# Minibinder designs against a Dielma fastidiosa peptidase C39 domain-containing protein

Target sequence, possibly one domain of the protein: MEKQDCAVKILYALQEKMAIDLSAAINYCDSLIDEHGLSIYDLCAGLALSHVDARAYHTWRIPDTYFIAFVGSRWLGHFMLAKRQGRKIWVYDPLKGEALLSLFHFFMIWHKTLILLYVN

Starting minibinder, 63 residues: RRLLLRVTPKPRSEEKRERFLRYIERFVEAKRAEAAAAGEDSEIDYEITDNDDGTVTVDIYER

Modelled complex:
């Protein structure tokens, strides 16, 4: 099982990109991470502590906003931060860094699960 | 009473559930300290609900 703190790195990136304070979410996720990583439930709970309403969907619709995508193999997936930029999708992979993917490439690696973020 | 926050993780084990609840207790203690430092006389507390689907809901509220 992957043991990296991908979720925490995503939260730092999201905090910077959206200019919001996610310190509570980061502290929460950091305290709960183990050799299995964090679940979608754990990540959403952390975001709620920072007053971000995070909702997971199984969908093929890509929003125009920043979202968190679950990607990789069904058995060994991880999180990426993503945002559509025209015909391409900018992604931040905590393991590999930033990239700009075609929609086709993104759909080939994406589990069709994403987390939408509602900030007040 | 006024609901401040609701969080609903799905811990995989009793150990992870206990870690989550210890975190919530510390989080609430910090919020109480913040309120006291700001001169606010607010009573912040929480309630735990174990759900049938294996999730646990914590409501953090102000009395």
């Amino acid at each position: 099982m992957e043991k990296q703190d991908c979720a925490v790195k995503i939260l730092y990136a999201l905090q910077e990109k959206m200019a919001i304070d996610l310190s509570a979410a980061i502290n929460y996720c950091d305290s709960l991470i183990d050799e299995h990583g964090l679940s979608i439930y754990d990540l959403c709970a952390g975001l709620a502590l920072s007053h971000v309403d995070a909702r997971a969907y199984h969908t093929w619709r890509i929003p125009d906003t920043y979202f968190i995508a679950f990607v990789g193999s069904r058995w060994l997936g991880h999180f990426m931060l993503a945002k559509r930029q025209g015909r391409k999708i900018w992604v931040y992979d905590p393991l590999k860094g930033e990239a700009l993917l075609s929609l086709f490439h993104f759909f080939m690696i994406w589990h069709k699960t994403l987390i939408l973020l509602y900030v007040n | 009473r006024r609901l401040l926050l609701r969080v609903t993780p799905k811990p995989r084990s009793e150990e992870k559930r206990e870690r989550f609840l210890r975190y919530i207790e510390r989080f609430v203690e910090a919020k109480r300290a913040e309120a006291a430092a700001a001169g606010e006389d607010s009573e912040i507390d929480y309630e735990i609900t174990d759900n049938d689907d294996g999730t646990v809901t914590v409501d953090i509220y102000e009395r």

The site was largely helical. Target Y28, L32, Y41, A45 and L49 offered aromatic and aliphatic surface, while target D34 and D42 supplied negative charge. The binder faced it mainly with its first strand, its first helix and the loop between them.

All structures and outcomes here were computed rather than measured, so every effect on binding is a prediction. Each design was made from the current lead, initially the starting sequence, and compared with it.

## The first helix, first strand and connecting loop

F27->D changed a helix residue that rested against target L49. What happened to predicted binding was that it went down. The variant had no reliable pose; a carboxylate probably made a poor partner for leucine.

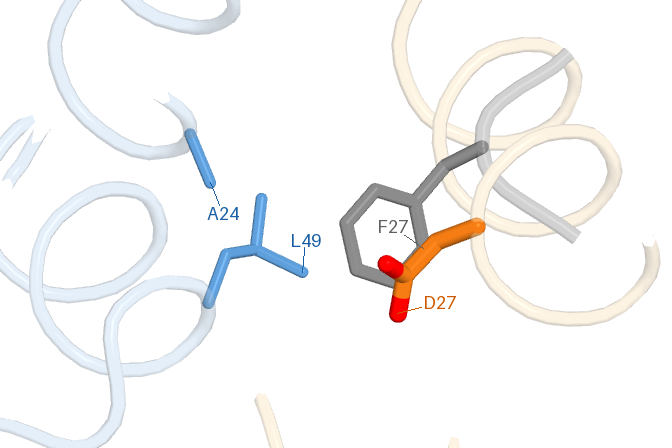
F27->D near target A24 and L49, with the old side chain gray, the new one orange and target residues blue. These views use one predicted model apiece and draw its polar contacts as dashes; the text goes by what most predictions agree on, which may be fewer bonds.

T8->M replaced a strand residue that only grazed target Y41 and A45. The variant was predicted to bind worse. Its placement was uncertain, leaving no contacts to explain the loss.

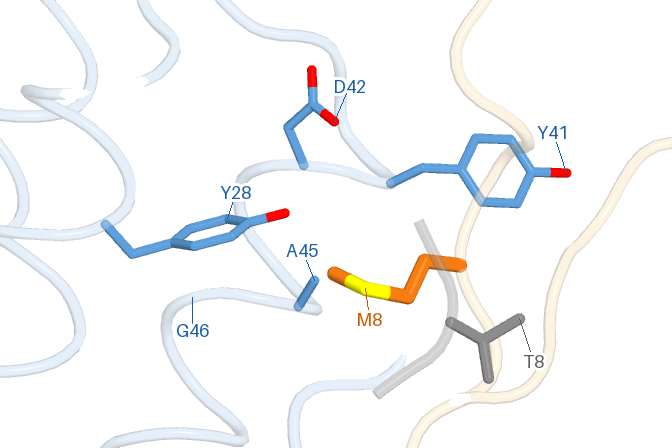
T8->M overlaid on the earlier pose, with target Y28, Y41, D42, A45 and G46.

K10->A/R12->A/R19->G removed three basic side chains. Loop residues K10 and R12 had touched target Y41 and H36, respectively; helix residue R19 had met target L32 and hydrogen-bonded to the backbone of target S31 and I33. Due to these changes, the modeled interaction was undermined. No convincing pose emerged, and lost contacts could not be separated from glycine's possible cost to the helix.

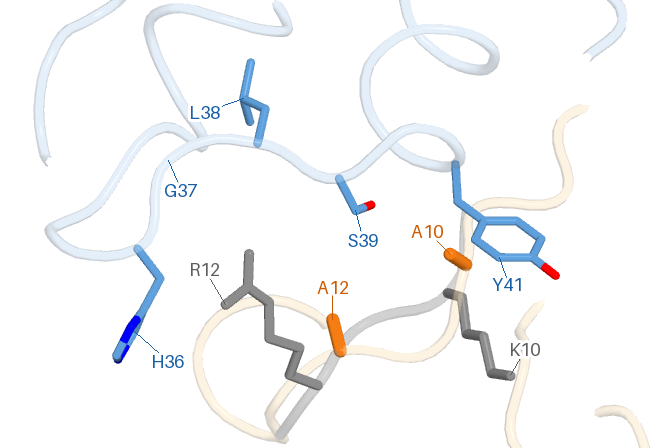
R12->A and K10->A overlaid on the earlier pose, with target H36, G37, L38, S39 and Y41.

P9->K/R12->Y/T55->R changed first-strand, loop and third-strand residues that touched target A45, H36 and Y41, respectively. Predicted binding went down. The binder could not be placed reliably; crowding was plausible, but no single change could be blamed.

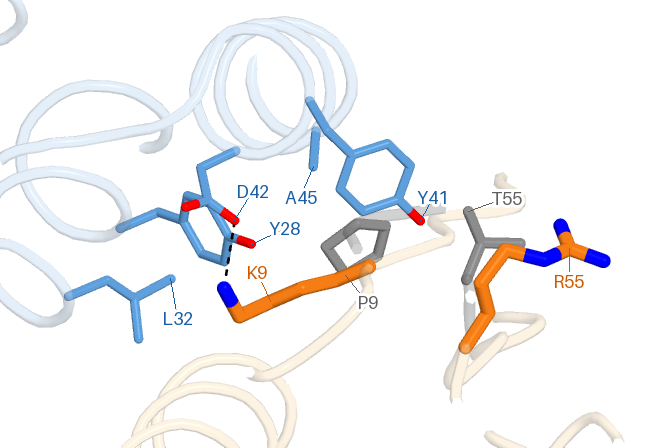
P9->K and T55->R with target Y28, L32, Y41, D42 and A45.

V7->N put an amide where a strand valine met target L49. The variant was expected to bind worse. Its pose was unresolved, but the result suggested that this patch preferred nonpolar partners.

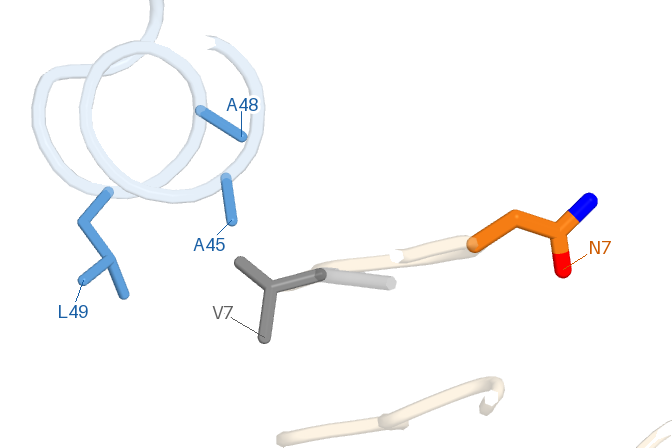
V7->N overlaid on the earlier pose, with target A45, A48 and L49.

## The helix aromatics around target Y28

Y23->W enlarged a helix residue that lay against target N27, Y28 and S31 and hydrogen-bonded to the backbone of target A24 and Y28. The change undermined the predicted interaction. No dependable pose remained; the indole may have fitted poorly, and it lacked tyrosine's hydroxyl.

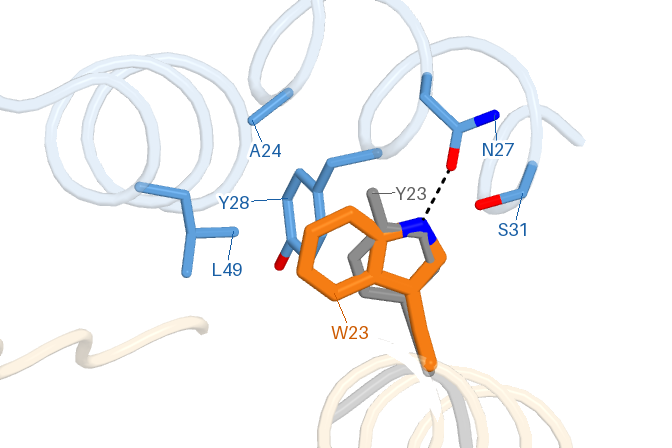
Y23->W with target A24, N27, Y28, S31 and L49.

R12->L/F20->D/Y23->Q replaced the loop contact with target H36 and both helix rings touching target Y28. What happened to computed binding was that it fell. The pose was uncertain, and loss of aromatic packing was a likely cause, though not an isolated one.

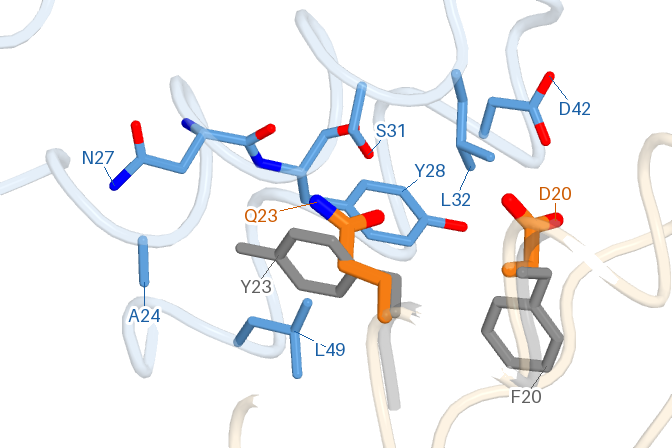
Y23->Q and F20->D overlaid on the earlier pose, with target A24, N27, Y28, S31, L32, D42 and L49.

K10->Y/F20->W/Y23->R altered the same two rings and the lysine beside target Y41. This variant was predicted to bind worse. Without a trustworthy pose, the three effects could not be untangled.

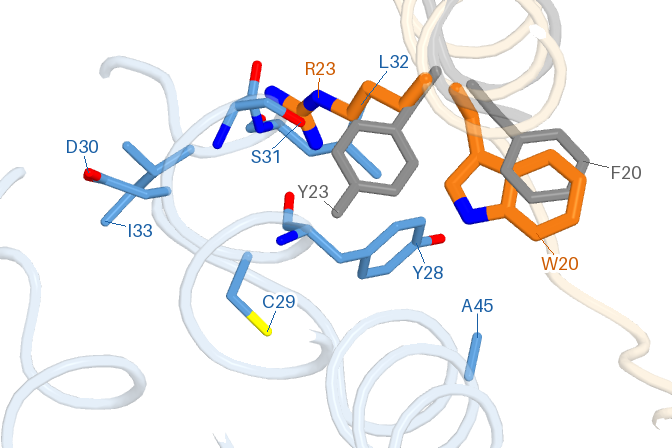
Y23->R and F20->W overlaid on the earlier pose, with target Y28, C29, D30, S31, L32, I33 and A45.

F20->Y added only a hydroxyl to the ring against target Y28. Due to that addition, the modeled interaction was weakened. The complex was poorly defined; perhaps the hydroxyl would have been buried without a partner.

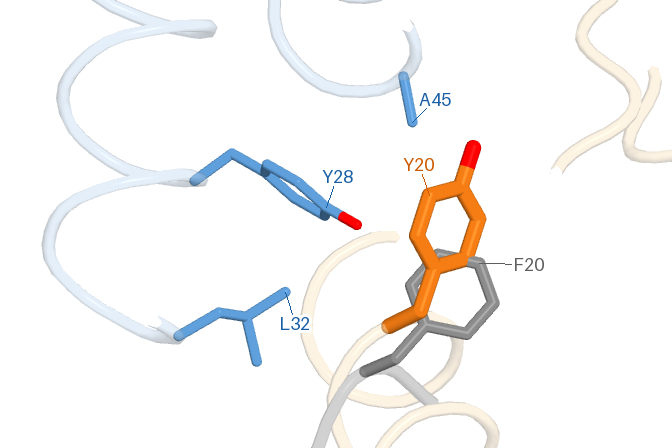
F20->Y with target Y28, L32 and A45.

## Around target Y41, D42 and D34

K10->N shortened the loop residue lying against target Y41. Predicted binding dropped. No reliable pose was found, but asparagine plausibly lacked the reach and charge that suited lysine to an aromatic face.

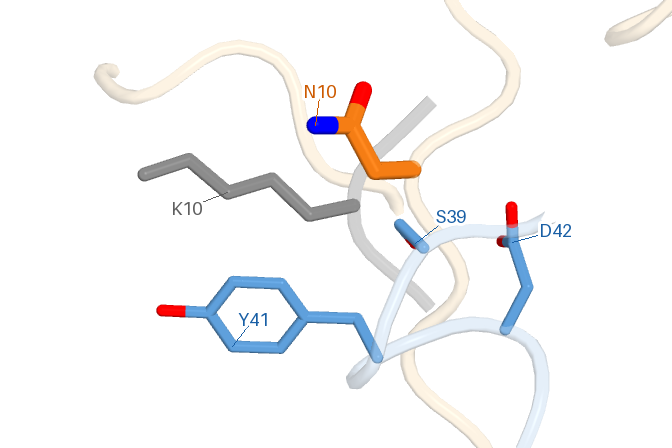
K10->N with target S39, Y41 and D42.

P9->N replaced the strand proline touching target A45. The variant was predicted to bind far better and became the current lead. N9 hydrogen-bonded to target Y28 and D42 while contacting target Y41 and A45. An amide can both donate and accept hydrogen bonds, which proline's side chain cannot. That apparently outweighed losing the contacts of R12 with target H36 and T55 with target Y41, plus Y23's bond to the target A24 backbone.

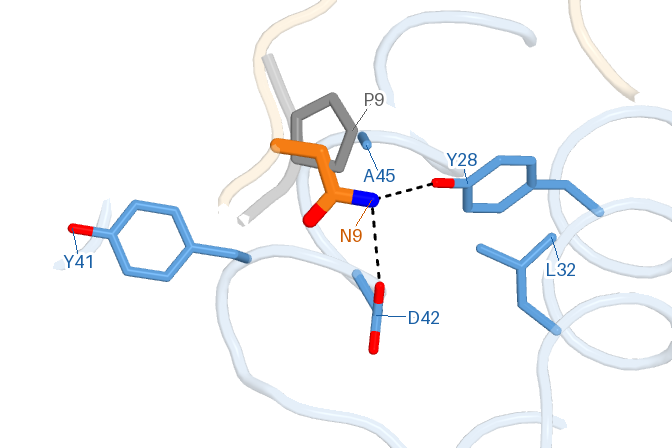
P9->N with target Y28, L32, Y41, D42 and A45.

N9->S shortened the residue now bridging target Y28 and D42. Due to this change, the computed interaction was undermined, and N9 stayed. Serine kept only the bond to target D42, although T55 regained target Y41. It was probably too short to serve both hydrogen-bond partners.

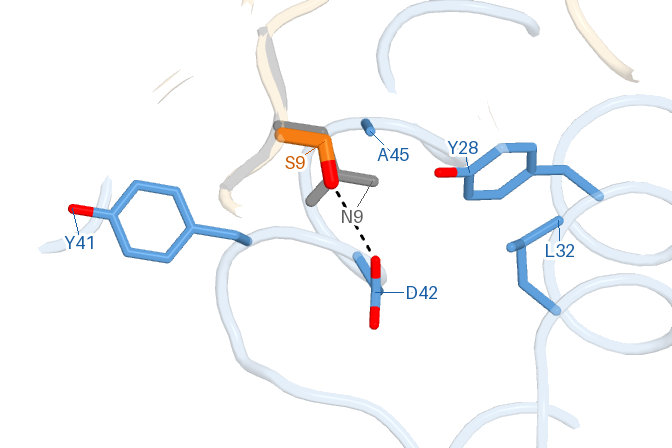
N9->S with target Y28, L32, Y41, D42 and A45.

K16->R changed a helix residue that, in the current lead, formed a salt bridge with target D34 and a hydrogen bond to the target L32 backbone. Predicted binding went up, and the change was carried forward. R16 kept both interactions and added a salt bridge to target D42, its broad guanidinium group apparently spanning the two acids more easily.

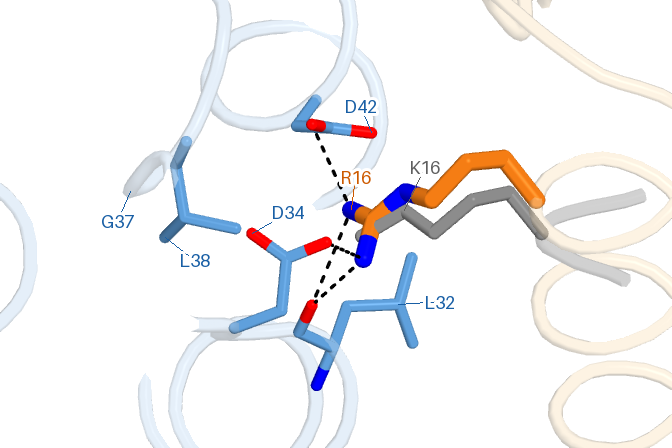
K16->R with target L32, D34, G37, L38 and D42.

## Along the target surface from Y41 to H51

E14->P/I24->M/I48->V changed two helix positions and one in the second strand. I24 had grazed target L49, while the others made no lasting contact. The variant was predicted to bind about equally and was not kept. M24 settled against target L49, whereas P14 and V48 stayed unengaged. The added packing either mattered little or was offset by the other changes.

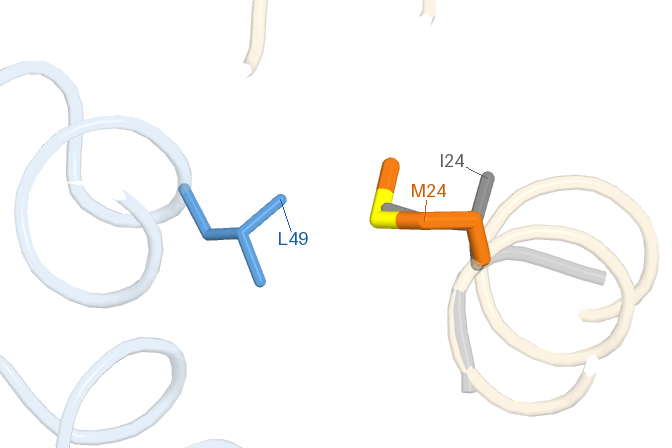
I24->M with target L49.

K10->Y, this time alone, replaced the loop lysine against target Y41. Due to it, the predicted interaction was severely undermined. Y10 still touched target Y41, and V7 gained target A48. However, R16 and R19 lost their backbone bonds to target L32 and S31, respectively, and Y23 left target N27. The ring may have shifted the binder at the helix's expense, and losing the positive charge may also have mattered.

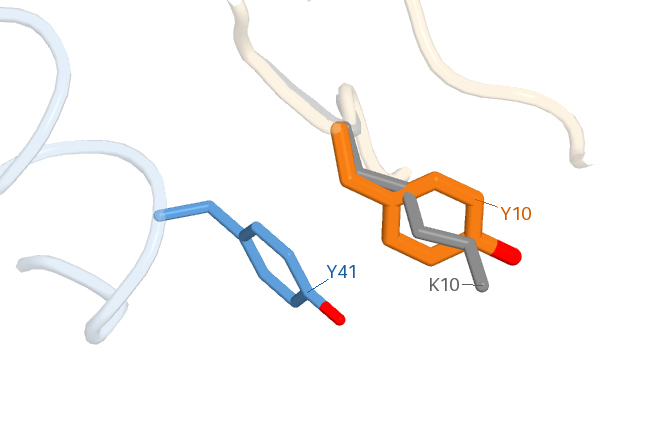
K10->Y with target Y41.

L3->R/L4->V/L5->I changed the first strand, where L3 had no persistent contact, L4 brushed target H51, and L5 lay against target L49 and H51. What happened to predicted binding was that it rose, making this the current lead. The new residues kept the same contact pattern, while R16 gained packing against target L32 and N9 lost it against target A45. These contacts did not clearly explain the gain. Beta-branched valine and isoleucine may have favored the strand, but no change was tested alone.

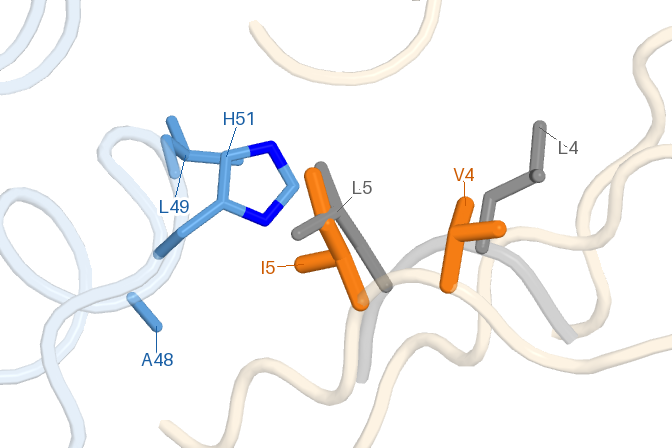
L5->I and L4->V with target A48, L49 and H51.

I60->Q replaced a third-strand residue in marginal contact with target L49. The variant was expected to bind worse and was dropped. Q60 made no stable target contact, and I5 lost target L49, although T55 picked up target Y41. I60 probably helped support the nonpolar packing nearby.

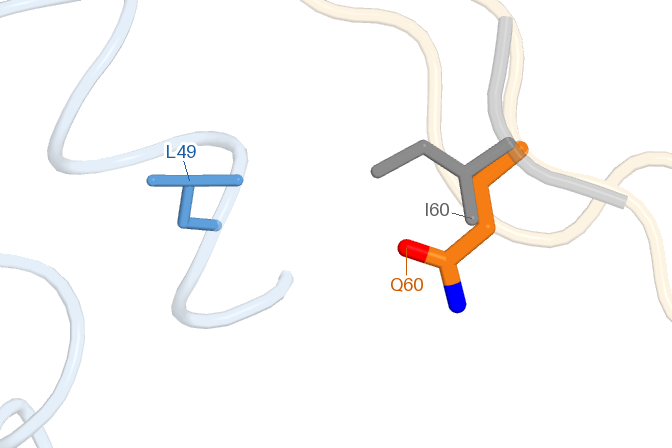
I60->Q with target L49.

## The whole interface

The best design carried L3->R/L4->V/L5->I/P9->N/K16->R. It was predicted to bind far better than the start, with a confidently modeled interface.

Final sequence: RRRVIRVTNKPRSEERRERFLRYIERFVEAKRAEAAAAGEDSEIDYEITDNDDGTVTVDIYER

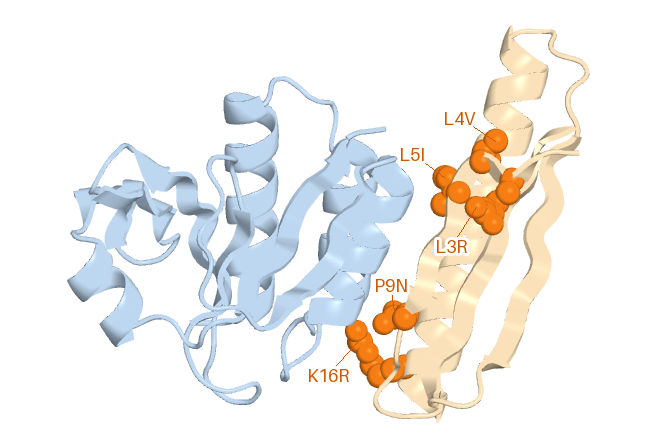
The final complex, with the target pale blue, the binder pale orange and side chains that differ from the start as orange spheres.

The predictions favored a polar network flanked by aromatic and aliphatic packing. The clearest gain came from asparagine at binder position 9, linking target Y28 and D42. Arginine at position 16 joined target D34 and D42, and lysine at position 10 suited target Y41. On the helix, F20 and Y23 were preferred around target Y28, while R19 bonded to the target backbone, though it was never changed alone. Nonpolar I5, V7 and F27 covered target L49, apparently supported by I60.

The predictions argued against polar replacements at binder positions 7, 27 and 60, serine in place of N9, asparagine or tyrosine at position 10, an added hydroxyl at position 20, and tryptophan at position 23.